The site on ADP-ribosylation factor GTPase-activating protein 1 poses a mixed chemical problem. Aromatic and aliphatic side chains lie among acids and bases, while glycines leave stretches of backbone exposed. A binder, here a nanobody (VHH), has to cover the oily patches without stranding the polar groups between them. All structures and binding outcomes described here are computational estimates, and none has been measured.

Target sequence: MASPRTRRVLKEVRTQDENNTCFECGAFNPQWVSVTYGIWICLECSGKHRGLGVHLSFVRSVTMDKWKDIELEKMKAGGNGKFRLFLELQEDYDPNWTLQDKYNSRAAALFRDKGARPEGEGTHPERDASPPQGTPSGT

Starting nanobody: QVQLQESGGGLVQAGGSLRLSCAASGSSISNLPVGWYRQAPGKQREFVAISQGSEISYAGSVKGRFTISRDNAKNTVYLQMNSLEPEDTAVYYCNVDYDEEDYWGQGTQVTVSA

Computed backbone of the complex, before any changes:
Amino acid sequence: MASPRTRRVLKEVRTQDENNTCFECGAFNPQWVSVTYGIWICLECSGKHRGLGVHLSFVRSVTMDKWKDIELEKMKAGGNGKFRLFLELQEDYDPNWTLQDKYNSRAAALFRDKGARPEGEGTHPERDASPPQGTPSGT
Amino acid sequence: QVQLQESGGGLVQAGGSLRLSCAASGSSISNLPVGWYRQAPGKQREFVAISQGSEISYAGSVKGRFTISRDNAKNTVYLQMNSLEPEDTAVYYCNVDYDEEDYWGQGTQVTVSA
Repeated sequence: MASPRTRRVLKEVRTQDENNTCFECGAFNPQWVSVTYGIWICLECSGKHRGLGVHLSFVRSVTMDKWKDIELEKMKAGGNGKFRLFLELQEDYDPNWTLQDKYNSRAAALFRDKGARPEGEGTHPERDASPPQGTPSGT
Repeated sequence: QVQLQESGGGLVQAGGSLRLSCAASGSSISNLPVGWYRQAPGKQREFVAISQGSEISYAGSVKGRFTISRDNAKNTVYLQMNSLEPEDTAVYYCNVDYDEEDYWGQGTQVTVSA
């Protein structure tokens, strides 16, 4: 069970950035997240995300016993709206992606690399998805 | 560390039932989300069911026919599969996500004959 402090922080984050509906299916009041992207998802979609593998999507329950500080920071840095907009701006974006194709895309990989590093000077050797504020990770 | 072992698979005629077990060792899974997945040859692994605390969800294709349950004393999660159809033929895996690691069993084969 997540600590009272963790649940309070996540309750605040849930009110932001379209986080009050499941990123994948729109179900209200999701109780699960993918820390990898800072997105909020319902129980059913969380199960589908687990099927992708932890390297593509690391799923947590909002009510888990323990959250690491780095996981809380990833949730603050990401968000449903932020990730949706990021994907829509990428050259390989496909609004009809299957779940598997979406999370194996270059767009998703680019976001994972950005989210795995604090804002800083890491660069992805092949891609720059946005103006200087973007932070692609190395390979 | 946790190890998972699925069992209970086999050959069954359409309309029949099987109960799969996912026994865990090494660590308790009683407070962890545990899911069932299946993979037919040449297909991607697909979600079947997930249990976390009192919350349960099923894939649409199995809703109403499959039931996930737990026995925390035995550190075991079950999948009761009723009204089986040939399309349910697959290797079934259980999964637990523990502290940023994926733990999967080796799987148990379910074959449903027409």

Residues are numbered sequentially along each chain, not by an antibody scheme. At the start, the binder's framework residues Tyr37 and Phe47 lie against the target helix around Gly47. CDR2 meets the target's Trp32 and Leu43, and CDR3 reaches its Arg50, Val54 and Phe58. Each candidate is made from, and compared with, the best design so far, called the reference.

What happens when D102Q replaces an acid in CDR3 with a longer, neutral amide?

Result: The candidate is predicted to bind better. The binder's Asp102 rests against target Gly53 and Val54 and hydrogen-bonds to the Val54 backbone. Gln102 keeps both neighbours but bonds to the backbone of target Arg50. An amide can donate a hydrogen bond to a backbone carbonyl, which a carboxylate cannot, and this may suit the exposed main chain here. D102Q is carried forward.

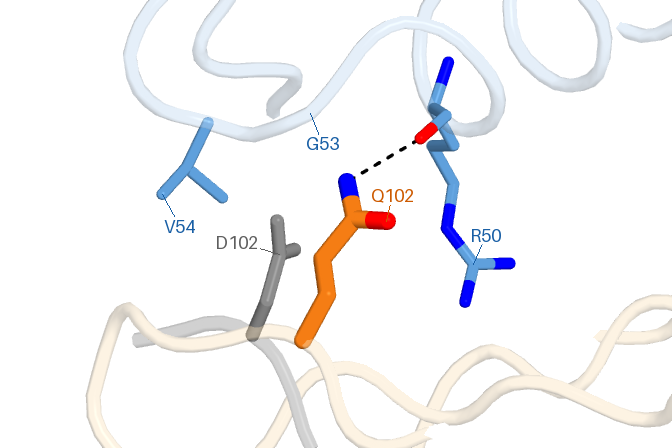
D102Q is shown beside target Arg50, Gly53 and Val54, with the old side chain in gray, the new one in orange and target residues in blue. The close-ups each come from a single predicted structure, whose polar contacts are dashed; the text follows the consensus of the predictions, so the two can differ.

How does Q102N, which shortens that amide by one carbon, compare?

Result: Predicted binding is weaker. Asn102 still touches target Val54, but loses the contact with Gly53 and the bond to the Arg50 backbone. Since the functional group is the same, reach is the likely difference. Gln102 stays.

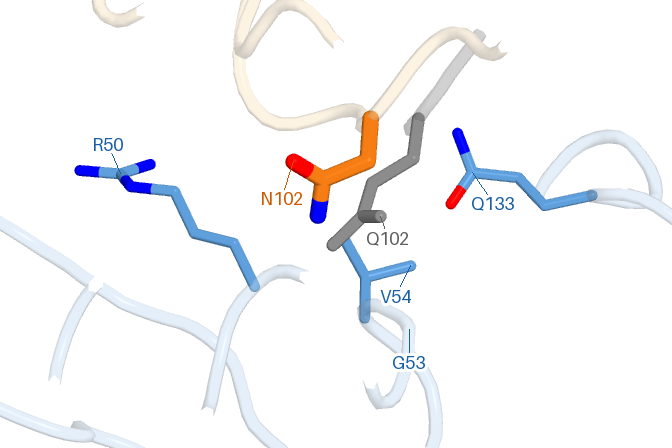
Q102N is shown with target Arg50, Gly53, Val54 and Gln133.

What does E100F, an aromatic ring in place of another CDR3 acid, do?

Result: It ranks far worse and is dropped. In the reference, the binder's Glu100 lies against target Phe58 and forms a salt bridge with Lys68, although it is also near the negative Glu71. The candidate cannot be placed reliably on the target, so its contacts are unknown. A ring may be a poor match for such charged surroundings, even with Phe58 nearby.

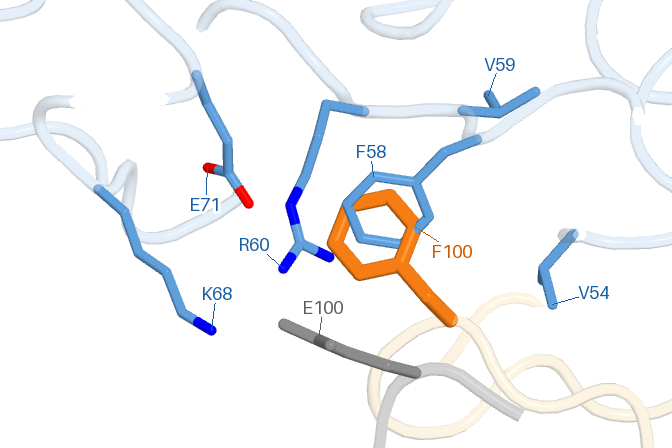
E100F is laid onto the reference's pose among target Val54, Phe58, Val59, Arg60, Lys68 and Glu71.

What follows from combining P33L in CDR1 with S57T in CDR2?

Result: The pair is expected to hurt badly, and neither change is kept. The binder's Pro33 touches target Arg50, and its Ser57 touches target Leu43 and Glu44. Leucine removes proline's backbone constraint, while threonine adds a branch close to the main chain. Either could disturb the fit, but no dependable complex emerges and the effects cannot be separated.

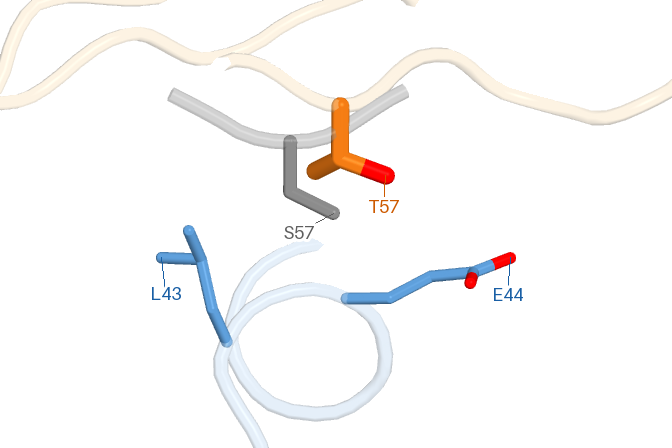
S57T is shown next to target Leu43 and Glu44.

How does S57R, a long cation in place of the small serine, fare?

Result: It ranks about the same, so the reference keeps Ser57. Arg57 still touches target Leu43 and Glu44, with no salt bridge to the latter, and the nanobody shifts. Binder residues Pro33, Glu55 and Glu100 gain contacts with target Trp32, Leu43 and Arg60, respectively. Meanwhile Glu100 leaves target Phe58, and Gln102 loses its hold on target Gly53 and the Arg50 backbone. The gains and losses appear to cancel.

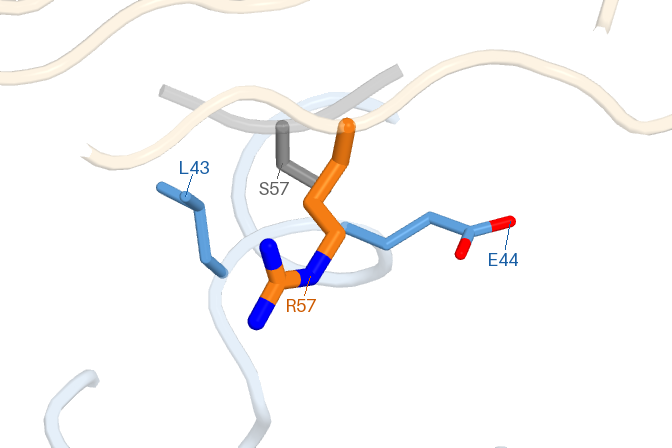
S57R is shown with target Leu43 and Glu44.

And what of S57N, a short amide at the same position?

Result: This change is predicted to impair binding severely and is discarded. Serine fits against target Leu43 and Glu44, whereas the asparagine candidate has no trustworthy bound arrangement. Perhaps asparagine holds its bulk too near the backbone, while the more flexible arginine can turn its bulky end aside.

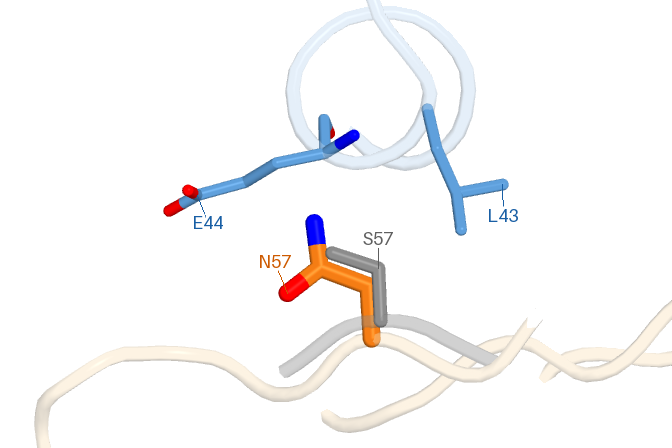
S57N is shown beside target Leu43 and Glu44.

What happens when I50Y and Q52Y put two tyrosines into CDR2?

Result: Predicted binding is much stronger. The binder's Tyr50 keeps isoleucine's contacts with target Leu43, Gly47 and Arg50, reaches Trp32 and hydrogen-bonds to Arg50. Its Tyr52 keeps glutamine's contacts with target Trp32 and Met64, and now touches and hydrogen-bonds to Asp65. Elsewhere, binder Tyr37 gains a bond to the backbone of target Gly51 and binder Glu55 meets target Leu43, while Gln102 loses target Gly53.

Tyrosine offers a broad ring with a polar tip, which plausibly suits a hydrophobic patch bordered by charges. This candidate alone cannot show which change matters more. Both enter the reference.

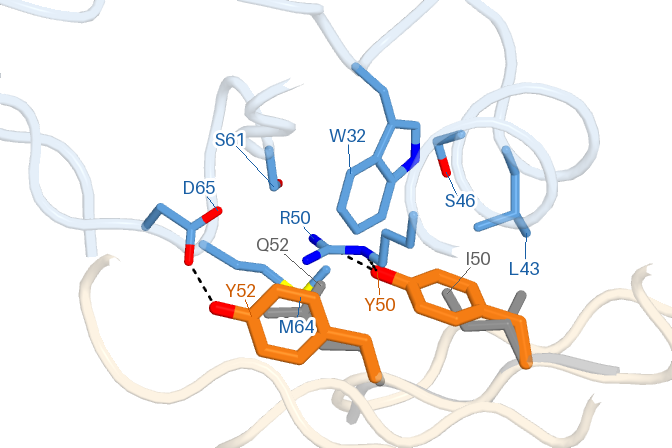
I50Y and Q52Y are shown with the old binder laid onto the new pose, near target Trp32, Leu43, Arg50, Met64 and Asp65.

What is the effect of I56T, which makes a CDR2 side chain smaller and more polar?

Result: The candidate ranks worse, and Ile56 remains. Both isoleucine and threonine only graze target Leu43. The binder's Gln102 gains a bond to the backbone of target Val54, and its Glu55 loses a contact with target Trp32. These small differences do not clearly explain the decline.

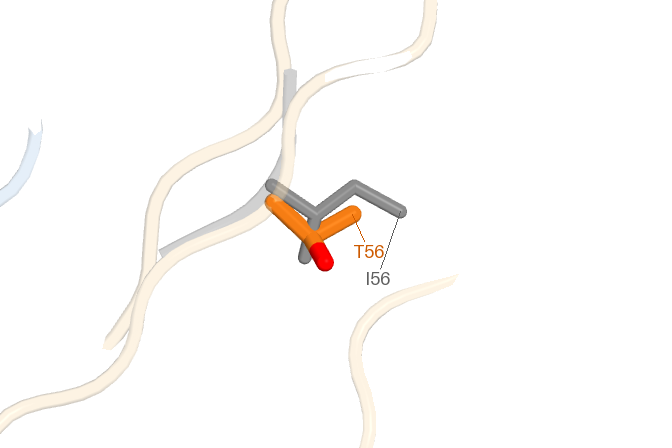
I56T is shown with no target residue close enough to be drawn.

Does lengthening a CDR3 acid through D97E make a difference?

Result: Predicted binding is essentially unchanged. The binder's Asp97 lies against target Arg50 and forms a salt bridge with it. Glu97 bridges to both Arg50 and Arg60 of the target, and binder Gln102 regains target Gly53. The extra pairing may be offset by looser packing on Arg50 or by the cost of ordering a longer side chain. Asp97 is retained.

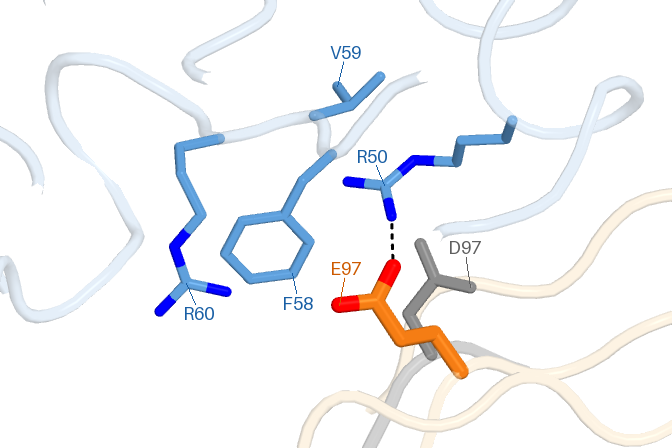
D97E is shown with target Arg50, Phe58, Val59 and Arg60.

What if Y50R exchanges a CDR2 ring for a positive charge?

Result: The change is expected to hurt greatly and is not kept. The binder's Tyr50 contacts target Trp32, Leu43, Gly47 and Arg50, with a hydrogen bond to the last. The candidate yields no reliable placement, but a cation would probably be unwelcome between hydrophobic side chains and the target's own arginine.

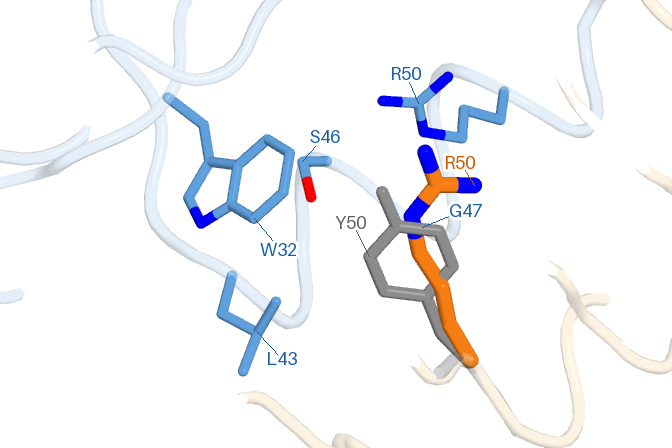
Y50R is laid onto the reference's pose beside target Trp32, Leu43, Ser46, Gly47 and Arg50.

How do Y52F and S57I, which make CDR2 more hydrophobic, perform together?

Result: They rank far worse, and both are set aside. Phenylalanine lacks the hydroxyl with which Tyr52 can bond to target Asp65, and isoleucine puts a branched group where Ser57 meets target Leu43. With the bound structure uncertain, either change or both could be responsible.

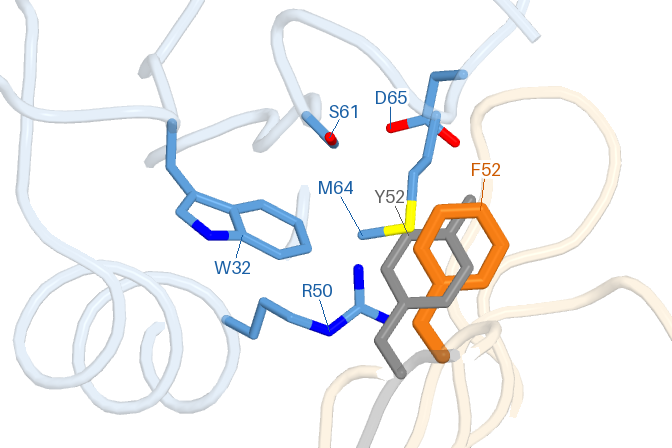
Y52F is shown with target Trp32, Arg50, Ser61, Met64 and Asp65.

What does S57N do now that both tyrosines are present?

Result: Predicted binding is again far weaker, so serine stays. The binder's Ser57 touches target Leu43 in this reference, and the Asn57 candidate cannot be positioned with confidence. The same outcome in two backgrounds suggests a problem with asparagine itself at this spot.

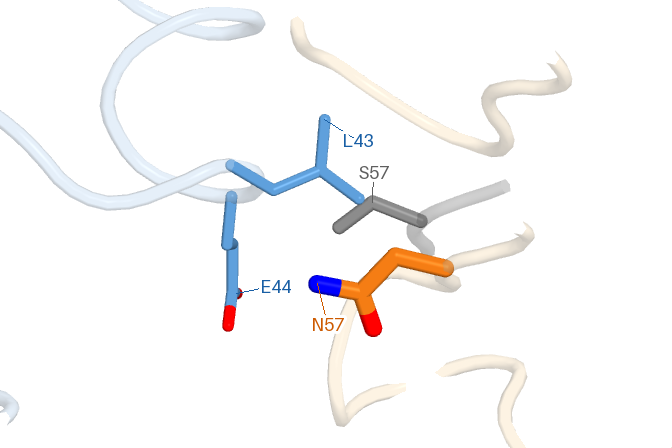
S57N is shown near target Leu43 and Glu44.

What comes of adding rings to both CDR2 and CDR3, with I56Y and E100F?

Result: The candidate is predicted to bind far worse and is not carried forward. Binder Ile56 only brushes target Leu43, while binder Glu100 touches target Phe58 and pairs with Lys68. No credible complex shows what replaces these contacts. E100F is very damaging alone in an earlier reference and could account for the drop, so little can be concluded about Tyr56.

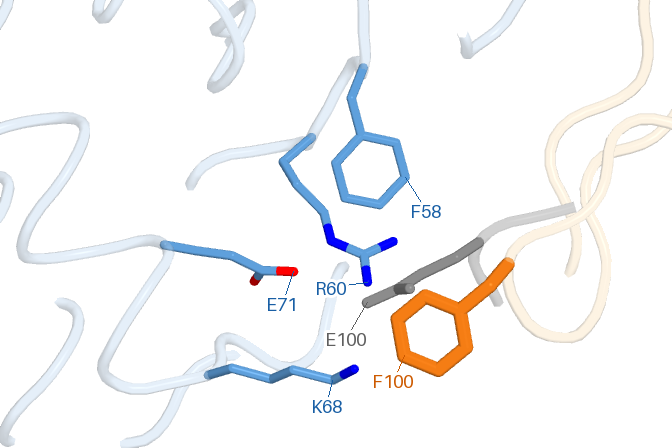
E100F is laid onto the reference's pose with target Phe58, Arg60, Lys68 and Glu71.

How does the interface respond to S57D, a short acid in CDR2?

Result: It is predicted to impair binding sharply, and the reference stands. Serine's contact with target Leu43 gives way to an unresolved binding arrangement. Aspartate might be repelled by target Glu44, but neutral asparagine also fares very poorly, so their shared shape is the simpler explanation.

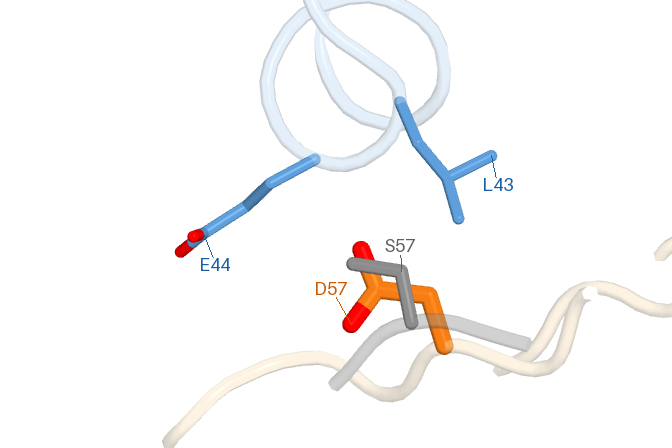
S57D is shown with target Leu43 and Glu44.

What happens when E100R reverses a charge in CDR3?

Result: The change is expected to help. Arg100 keeps the contact with target Phe58 and turns the unfavourable approach to Glu71 into a salt bridge. It also hydrogen-bonds to the backbone of target Lys66. The former bridge to Lys68 is lost, and arginine now lies against that lysine and near target Arg60, both positive. The new polar contacts apparently outweigh this repulsion. E100R joins the reference.

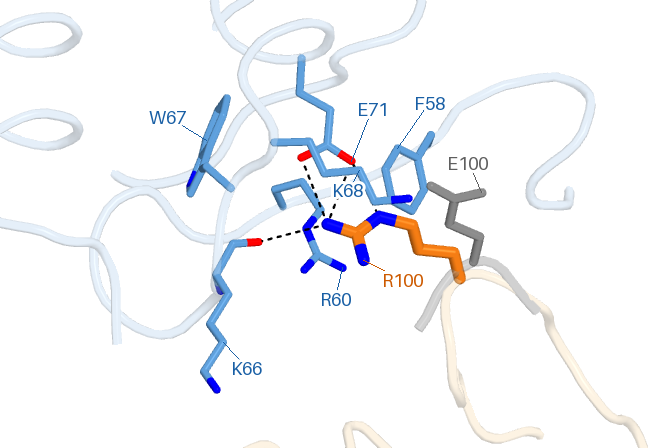
E100R is shown among target Phe58, Arg60, Lys66, Trp67, Lys68 and Glu71.

What does Y50I, restoring the original CDR2 residue, do in this setting?

Result: The candidate ranks about level with the reference, which keeps Tyr50. Here the binder's Tyr50 touches target Trp32 and Leu43, without its earlier hydrogen bond. Ile50 touches target Leu43, Gly47 and Arg50, and binder Ser57 gains a contact with target Glu44. Either side chain seems to fill the space adequately. This hints that Tyr52 supplies much of the benefit of the tyrosine pair, although the background now differs.

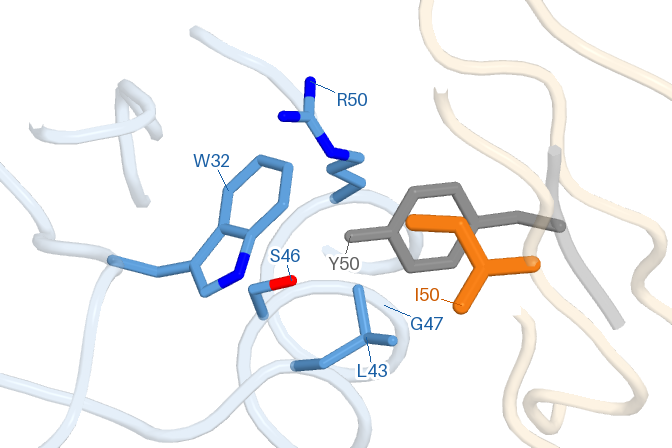
Y50I is shown with target Trp32, Leu43, Ser46, Gly47 and Arg50.

How does Y50L in CDR2 combine with the charge reversal D97R in CDR3?

Result: Predicted binding is much weaker, and neither change is adopted. The binder gives up the ring that meets target Trp32 and Leu43 and the acid that pairs with target Arg50, and no convincing complex is found. Repulsion between binder Arg97 and target Arg50 is a plausible cause, especially as position 50 tolerates isoleucine, but neither change is tested alone.

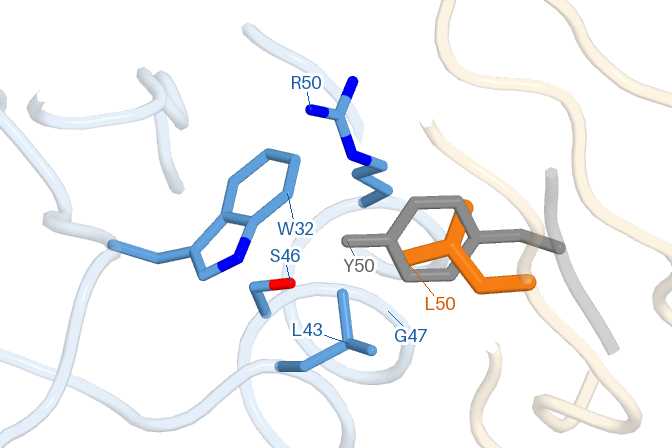
Y50L is shown beside target Trp32, Leu43, Ser46, Gly47 and Arg50.

The best design overall carries I50Y, Q52Y, E100R and D102Q. It ranks far better than the starting nanobody, and its interface is predicted with confidence.

Final nanobody: QVQLQESGGGLVQAGGSLRLSCAASGSSISNLPVGWYRQAPGKQREFVAYSYGSEISYAGSVKGRFTISRDNAKNTVYLQMNSLEPEDTAVYYCNVDYDREQYWGQGTQVTVSA

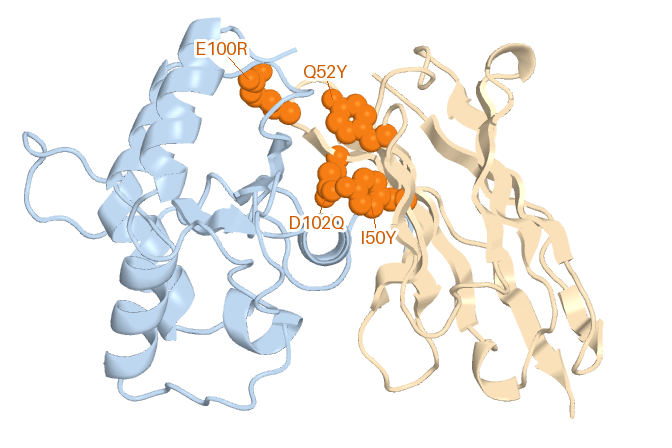
The whole final complex is shown with the target in pale blue, the binder in pale orange and the side chains that differ from the start as orange spheres.

The predictions favor a binder that surrounds the target's Arg50 with polar partners. In the final model, binder Asp97 supplies a salt bridge, a role glutamate can also fill, while Tyr37, Asn95 and the Pro33 backbone supply hydrogen bonds. Framework Tyr37, Phe47 and Trp104 cover the target helix from Glu44 to Gly51, and binder Gln44 bonds to target Thr98 and Asp101, though no candidate tests these framework positions.

In CDR2, the favored pattern is tyrosine at 52, spanning target Trp32, Met64 and Asp65, with tyrosine or isoleucine at 50, isoleucine at 56 and serine at 57, where arginine is also tolerated. In CDR3, it is arginine at 100, reaching target Glu71 and the Lys66 backbone, and glutamine at 102, long enough to bond to exposed main chain. The predictions argue against arginine at 50, threonine at 56, asparagine or aspartate at 57, phenylalanine at 100 and asparagine at 102. Removing the hydroxyl at 52 or reversing the charge at 97 also looks risky, although that evidence comes only from paired changes.